# Nanobody substitutions against a Spirosoma anti-sigma factor

The target is an anti-sigma factor from Spirosoma: MKPFRTLLVLLLAVISLQACTPKMTFLNSTIAPAATGTIRVKKDKNANYVVNVDVANLAPSKNLDPPKTTYLVWMESNDRTVRKLGQLTPSGKALEAKLAATAVANPDVVFISAEDNAEVEYPAGPTVLTTRK

The starting nanobody, numbered sequentially along its chain: DVQLVESGGGLVQAGGSLRLSCAASGFTFSDEYMYWGRQAPGKGREWVSGIDRTGSSTYYADSVKGRFTISRDNAKNTLYLQMNNLKPEDTALYYCARFNPEEIGNHYWGQGTQVTVSS

Computed backbone of the complex, before any changes:
């Protein structure tokens, strides 16, 4: 009997480690201390960046102090331009939210603000989560 | 200590102009994104205009687009808002704020300067 079980387990472990590495992870937050999240970035065939944001345990924005209407996701690229990526609405028992957005520039920082108005074109409310170290 | 001191407000008739200034100290002004907000009596804060670190990109709420112009002088640590063709609905306390995408927390803002537009 060949040691195929040991080889298979090592192969799965290698694949799992490579497939599960995000580009960035949100830092711990004093405003949202239970919240966690990752950002994955992939270049598409048109040389745009597909940015996938995945958060969990993010308290509803109405539960902040002071209460807010929504969460907006932003990125800063290496030219220090800030762009809106989209809106997040945590739901379900795990308070999960996901966003996929296409950007013309590679994100250097991804951050989430809590806002009174989803239509703002520039972050106006507090930063709840950020990837900067 | 961070300080933002707004000035240039006052009473003006509809159709008039004002220029607001925001003097900044206690931080590296050229590293910060800046914006103007306003708060009318009995209402929440409204975002008005924003500007990137160098002044190369500017942003405006629809209600002020074409009438207001934001600018900054990084050598003088000062943010400006030129307000033209003022309307009674522009009556509010105007404040400046700094924003840094690398910081968790509320934006820091000043005490504000009152703008009152009469009909």
């Amino acid at each position: 009997m060949k040691p195929f079980r040991t080889l298979l387990v090592l192969l799965l472990a290698v694949i799992s480690l490579q497939a599960c590495t995000p580009k960035m992870t949100f830092l711990n937050s004093t405003i949202a201390p239970a919240a966690t999240g990752t950002i994955r970035v992939k270049k598409d065939k048109n040389a745009n960046y597909v940015v996938n944001v995945d958060v969990a345990n993010l308290a509803p924005s109405k539960n902040l102090d002071p209460p807010k209407t929504t969460y907006l996701v932003w990125m800063e690229s290496n030219d220090r331009t800030v762009r809106k990526l989209g809106q997040l609405t945590p739901s379900g028992k795990a308070l999960e939210a996901k966003l996929a957005a296409t950007a013309v520039a590679n994100p250097d920082v991804v951050f989430i603000s809590a806002e009174d108005n989803a239509e703002v074109e520039y972050p106006a409310g507090p930063t709840v989560l950020t990837t900067r170290k | 200590d961070v300080q933002l001191v707004e000035s240039g407000g006052g009473l003006v008739q509809a159709g008039g102009s004002l220029r607001l200034s925001c003097a900044a100290s206690g931080f590296t002004f050229s590293d910060e994104y800046m914006y103007w907000g306003r708060q009318a009596p009995g209402k929440g804060r409204e975002w008005v205009s924003g500007i990137d670190r160098t002044g190369s990109s500017t942003y405006y709420a629809d209600s002020v687009k074409g009438r207001f112009t934001i600018s900054r002088d990084n050598a003088k640590n000062t943010l400006y808002l030129q307000m033209n063709n003022l309307k009674p609905e522009d009556t509010a306390l105007y404040y400046c704020a700094r924003f840094n995408p690398e910081e968790i927390g509320n934006h820091y803002w000043g005490q504000g300067t009152q703008v009152t537009v009469s009909s």

All structures and outcomes here come from computation, and none is an experimental measurement.

## The binder loops around target E76, F111 and Y122

Q: Binder E102, in CDR3, rests against target R132 but also lies near the like charge of target E76. What does E102Y do?

A: The modelled interface deteriorates, and the starting design remains the parent, the best design so far. The candidate has no reliable pose from which to read contacts. Possibly the acid gains more beside the arginine than it loses near E76.

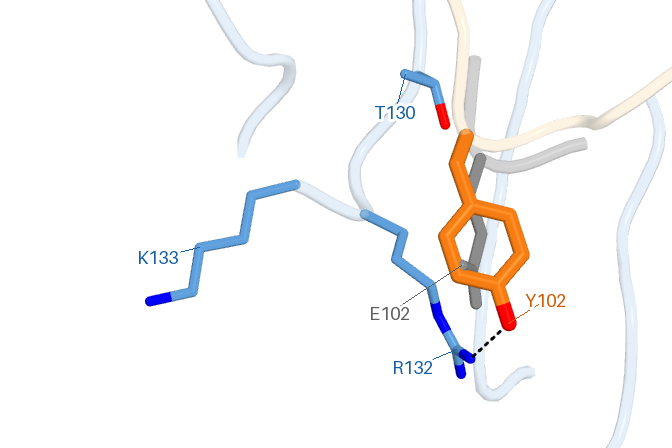
E102Y near target T130, R132 and K133, with the old side chain gray, the new one orange and target residues blue. Throughout, dashed lines are the polar contacts of just the one model drawn; the text counts only contacts that most of the models share.

Q: Binder Y35, in CDR1, touches target A124 and hydrogen-bonds to its backbone, while binder F99, in CDR3, lies against target F111, Y122 and P123. How does Y35P/F99L fare?

A: The modelled interface deteriorates sharply, leaving the binder's placement uncertain. Proline lacks the hydroxyl and may distort the backbone, and leucine offers less surface to the target's rings. Either substitution could be responsible.

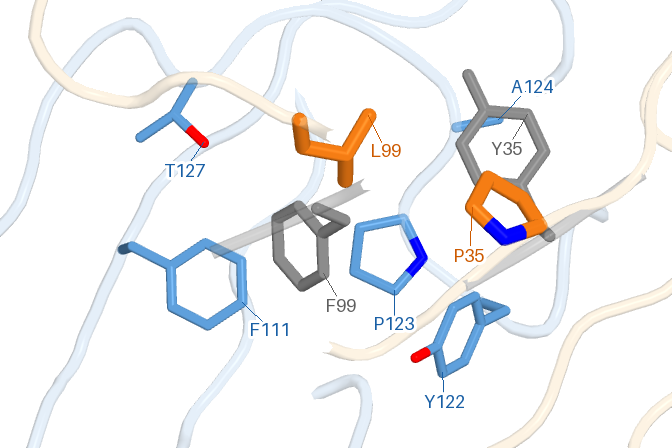
Y35P/F99L laid onto the parent's pose, with target F111, Y122, P123 and A124.

Q: Binder Y33, in CDR1, hydrogen-bonds to target E76 and the backbone of target R80, and contacts target V82 and Y122. What follows from Y33R?

A: This candidate's modelled interface deteriorates, and no dependable pose emerges. Arginine could in principle pair with E76, but it probably replaces the ring's packing poorly and brings positive charge near R80.

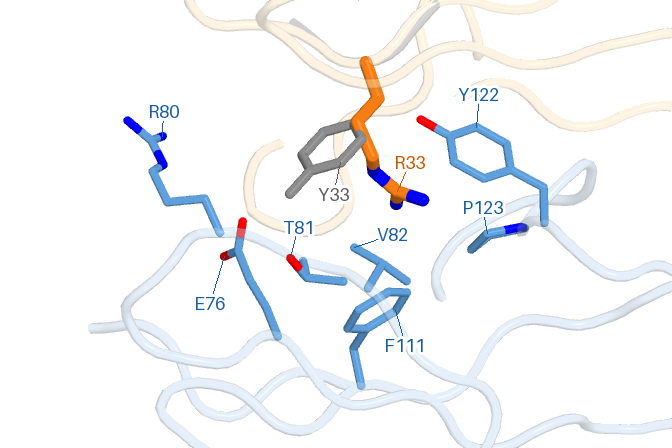
Y33R laid onto the parent's pose, with target E76, R80, V82 and Y122.

Q: In CDR3, binder P101 sits against target F111, and its backbone hydrogen-bonds to target T130. What is the effect of P101K?

A: A large deterioration of the modelled interface follows, with no trustworthy pose. A flexible, charged lysine is probably a poor substitute for a compact ring that restrains the loop beside a nonpolar patch.

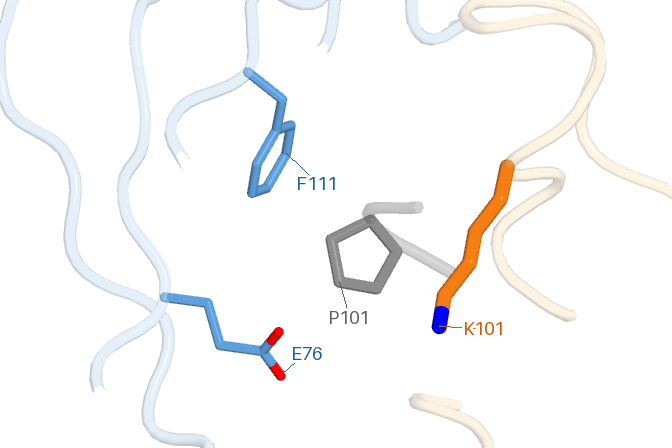
P101K laid onto the parent's pose, with target E76 and F111.

Q: Binder R53, in CDR2, forms a salt bridge with target E76 while lying against the like-charged target R80. What happens when R53E reverses its charge?

A: The modelled interface deteriorates severely. The new contacts cannot be assigned with confidence, but repulsion from E76 plausibly outweighs any attraction to R80.

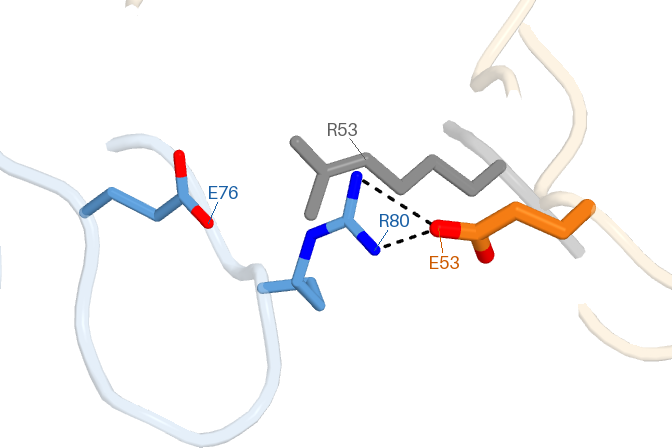
R53E with target E76 and R80.

Q: Binder P101 contacts target F111 and T130, and binder E102 contacts target R132. What does P101W/E102W do to this stretch of CDR3?

A: It makes the modelled interface deteriorate greatly, and the pose is unresolved. Adjacent tryptophans may crowd the site or reshape the loop, although their separate effects are unknown.

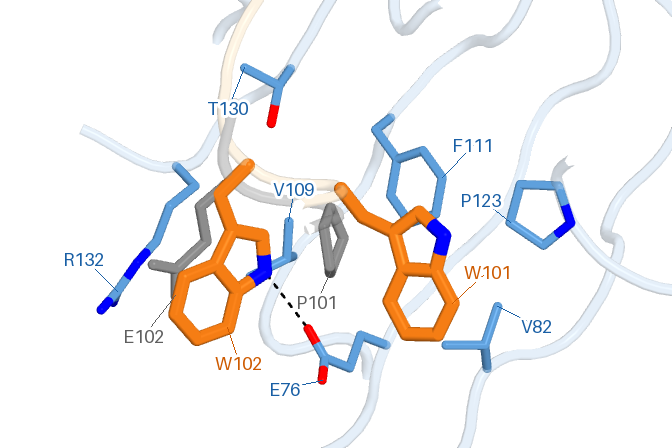
P101W/E102W with target E76, V109, F111, T130 and R132.

Q: E102S puts a small, neutral side chain where the binder's glutamate meets target R132 and approaches target E76. How does it compare with the parent?

A: The modelled interface deteriorates, again without a reliable pose. Both serine and tyrosine remove the like charge near E76 and both lose ground, suggesting that glutamate's charge or shape is useful here.

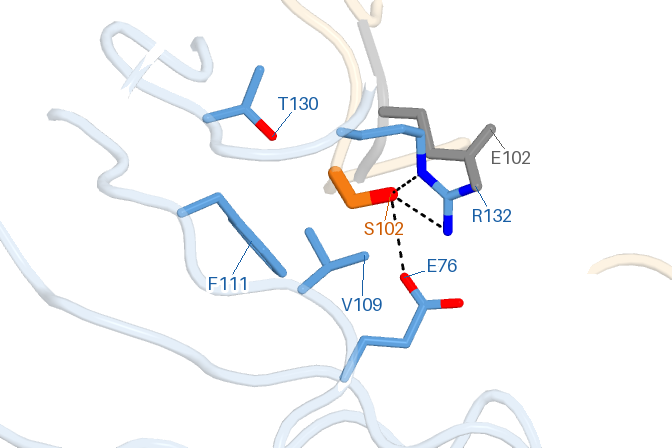
E102S with target E76, V109, F111, T130 and R132.

## The CDR2 edge near target T81

Q: Neither T54 nor S57, in the binder's CDR2, keeps a steady contact with the target. What comes of T54N/S57A?

A: The modelled interface improves, and this candidate becomes the parent. The new residues make no lasting contact either. Elsewhere, binder D52 now touches target T81, binder Y59 hydrogen-bonds to the backbone of target V82, and binder H107 reaches target P123. A change in loop shape may settle the binder differently, but neither substitution can be credited alone.

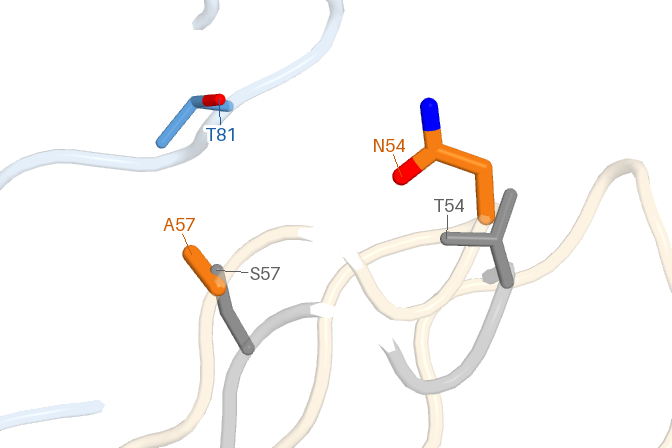
T54N/S57A with target T81.

## CDR3 along target P123 to T130

Q: Binder H107 nestles against target P123 and A124 and hydrogen-bonds to the backbone of target G125. What is the result of H107Y?

A: The modelled interface deteriorates markedly, and the binder cannot be placed reliably. Tyrosine is longer than histidine, so it probably cannot reproduce the hydrogen bond while fitting against this target loop.

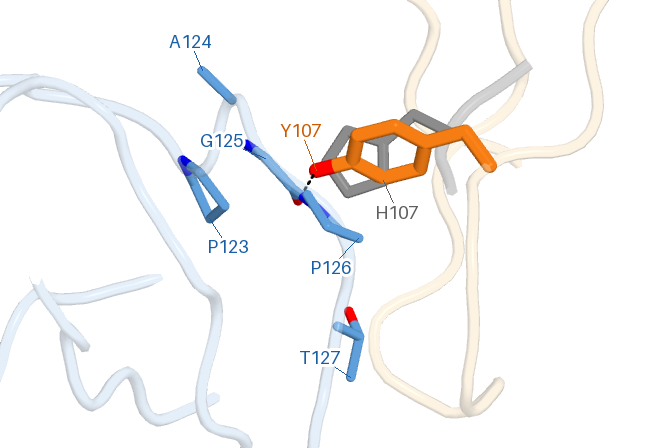
H107Y with target residues P123 through T127.

Q: Next door, binder N106 only grazes target P126. How does N106E fare?

A: The modelled interface improves substantially, and N106E joins T54N/S57A in the parent. E106 now rests against target P126, and the backbone of binder M34 gains a hydrogen bond to target Y122. No salt bridge appears, so the benefit may come from glutamate's longer reach and a small adjustment of the whole binder.

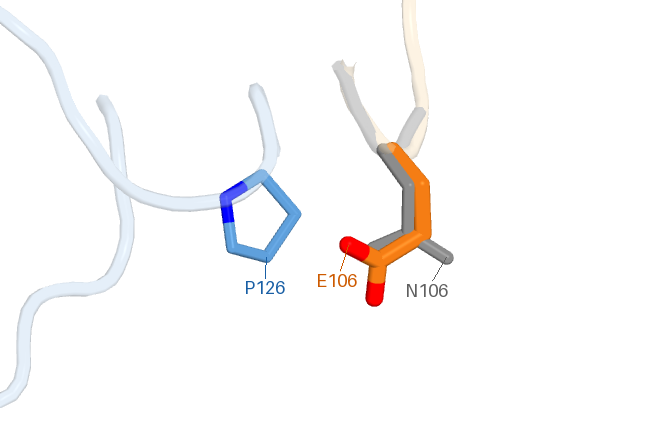
N106E with target P126.

Q: Binder E103 makes only glancing contact with target T127 and T130. What does E103Y bring?

A: It brings a deterioration of the modelled interface. The tyrosine merely brushes T127, while binder Y33 loses contact with target T81, binder E102 with target V109, and binder M34 its backbone bond to target Y122. A residue at the margin may thus influence how the rest of the binder sits.

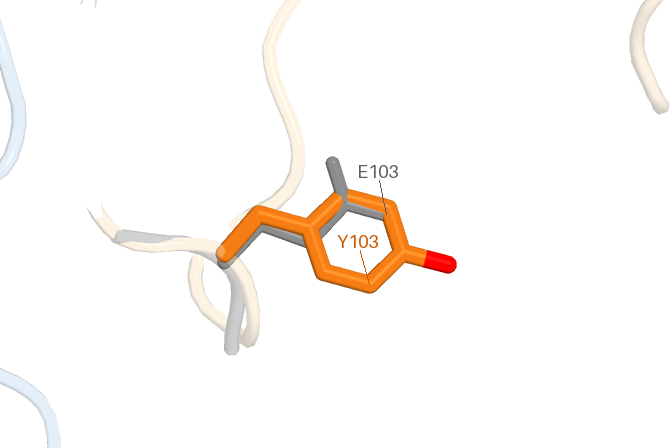
E103Y, with no target residue close enough to be drawn.

Q: The backbone of binder S30, in CDR1, hydrogen-bonds to target R80, and binder I104, in CDR3, fits against target S29, I31, L129 and T130. What happens with S30R/I104L?

A: The modelled interface deteriorates steeply. R30 holds no steady contact. L104 keeps target S29 and L129 but trades I31 and T130 for T127 and V128. Leucine's different branching may suit this site less well, or the arginine may be repelled by target R80, and this candidate cannot separate the two.

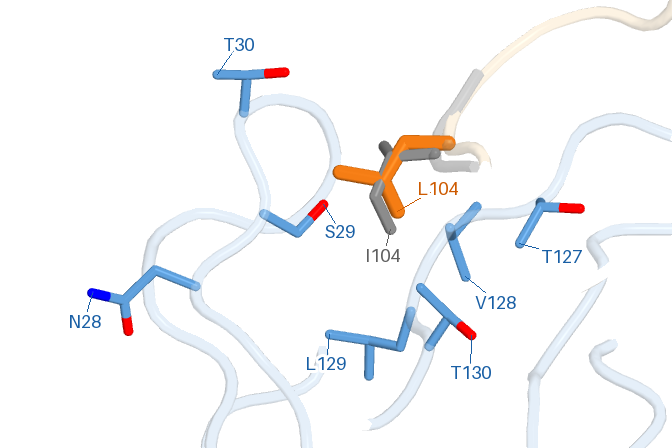
I104L with target N28 to T30 and T127 to T130.

## The patch spanning target R80, V82 and F111

Q: Binder D31, in CDR1, forms a salt bridge with target R80. What is the effect of lengthening it with D31E?

A: The modelled interface deteriorates. E31 retains the salt bridge, so the contacts do not explain the result.

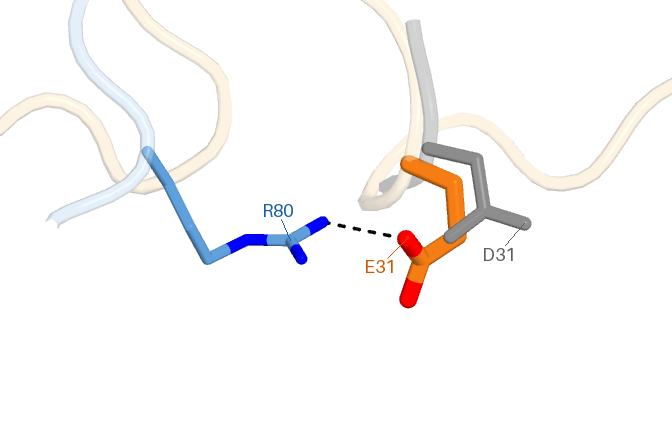
D31E with target R80.

Q: Binder Y33 now touches target E76, T81, V82 and Y122, with hydrogen bonds to E76 and the R80 backbone. Binder M34 bonds to target Y122 through its own backbone. What does Y33W/M34L do?

A: The modelled interface deteriorates considerably. W33 keeps the packing and the bond to E76, and L34 keeps the backbone bond, but W33 touches R80 without hydrogen-bonding to it. Binder S30 and D31 also lose their links to R80, and the binder's framework residue W47 leaves target A124. The larger ring may displace the binder, though L34 could contribute.

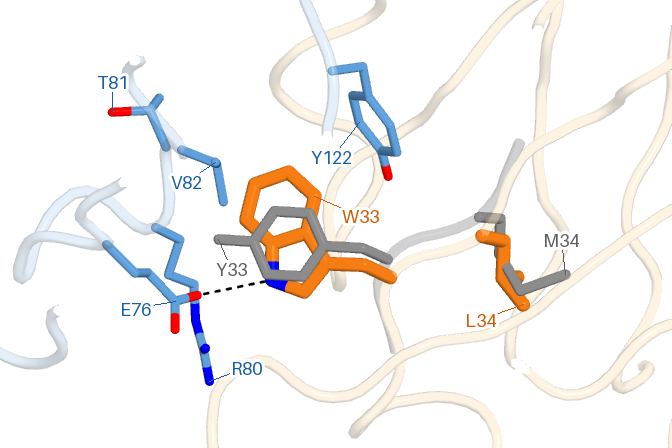
Y33W/M34L with target E76, R80, T81, V82 and Y122.

Q: Binder P101 still meets target F111 and makes its backbone bond to target T130. How does the small, nonpolar substitution P101A fare?

A: Here the modelled interface deteriorates heavily. Alanine preserves both interactions, and binder W47 gains contact with target E121, but binder S30 and D31 let go of target R80 and binder Y33 leaves target T81. Since every candidate replacing P101 does much worse, proline's restraint on the loop probably matters.

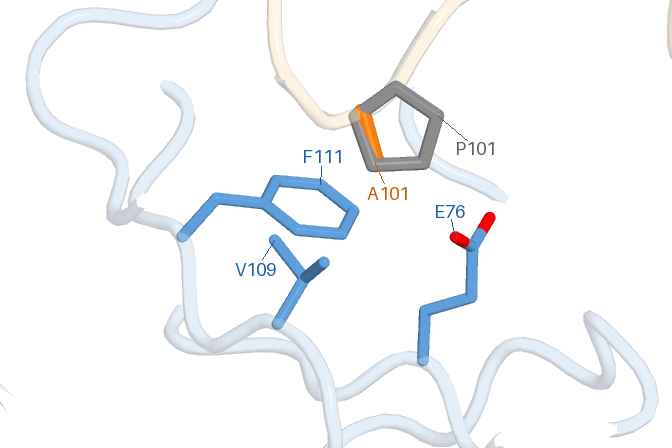
P101A with target E76, V109 and F111.

Q: Binder D52, in CDR2, leans on target T81. What follows when D52N removes its charge?

A: The modelled interface improves, and D52N is carried forward. N52 hydrogen-bonds to the backbone of target R80, and binder Y59 adds packing against target V82. Unlike a charged aspartate, asparagine can donate a side-chain hydrogen bond to a backbone carbonyl. The gains apparently outweigh the loss of the links from binder S30 and D31 to R80, and of binder Y33's packing against T81.

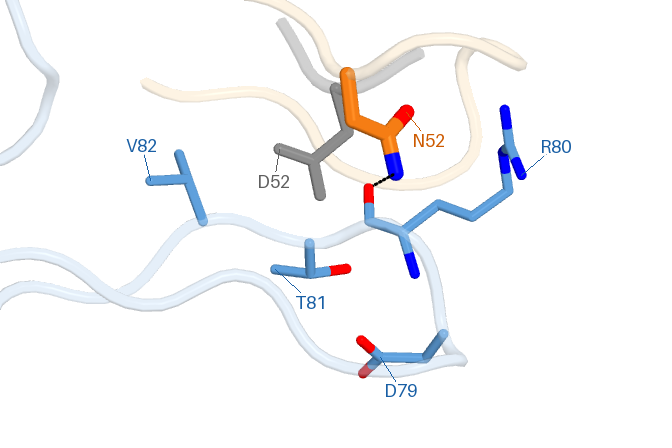
D52N with target D79, R80, T81 and V82.

## The interface as a whole

The best design carries D52N/T54N/S57A/N106E, and its modelled interface is confidently placed and greatly improved over the start: DVQLVESGGGLVQAGGSLRLSCAASGFTFSDEYMYWGRQAPGKGREWVSGINRNGSATYYADSVKGRFTISRDNAKNTLYLQMNNLKPEDTALYYCARFNPEEIGEHYWGQGTQVTVSS

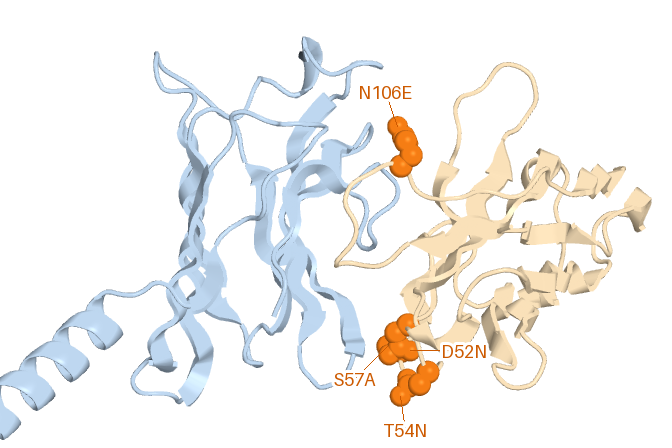
The final complex, with the target pale blue, the binder pale orange and side chains that differ from the start as orange spheres.

The predictions favor a binder that surrounds target Y122 with aromatic side chains: Y33, Y35, W47, Y59 and F99, supported by backbone hydrogen bonds from binder M34 and I51. Toward target E76 and R80, they favor tyrosine at binder position 33, arginine at 53 for the salt bridge, and a neutral hydrogen-bond donor at 52. The binder pair N54 and A57 appears to help indirectly.

In the binder's CDR3, the favored pattern is a rigid proline at 101 against target F111, glutamates at 102 and 103, and isoleucine at 104 beside target I31. Binder G105 bonds backbone to backbone with target T127, glutamate at 106 reaches target P126, and histidine at 107 fits along target P123 to G125.

The predictions argue against reversing the charge at binder position 53, replacing P101 or Y33, and putting tyrosine at 102, 103 or 107. They favor keeping the central contacts and making modest changes around their edge, where even a conservative substitution such as D31E can carry a cost.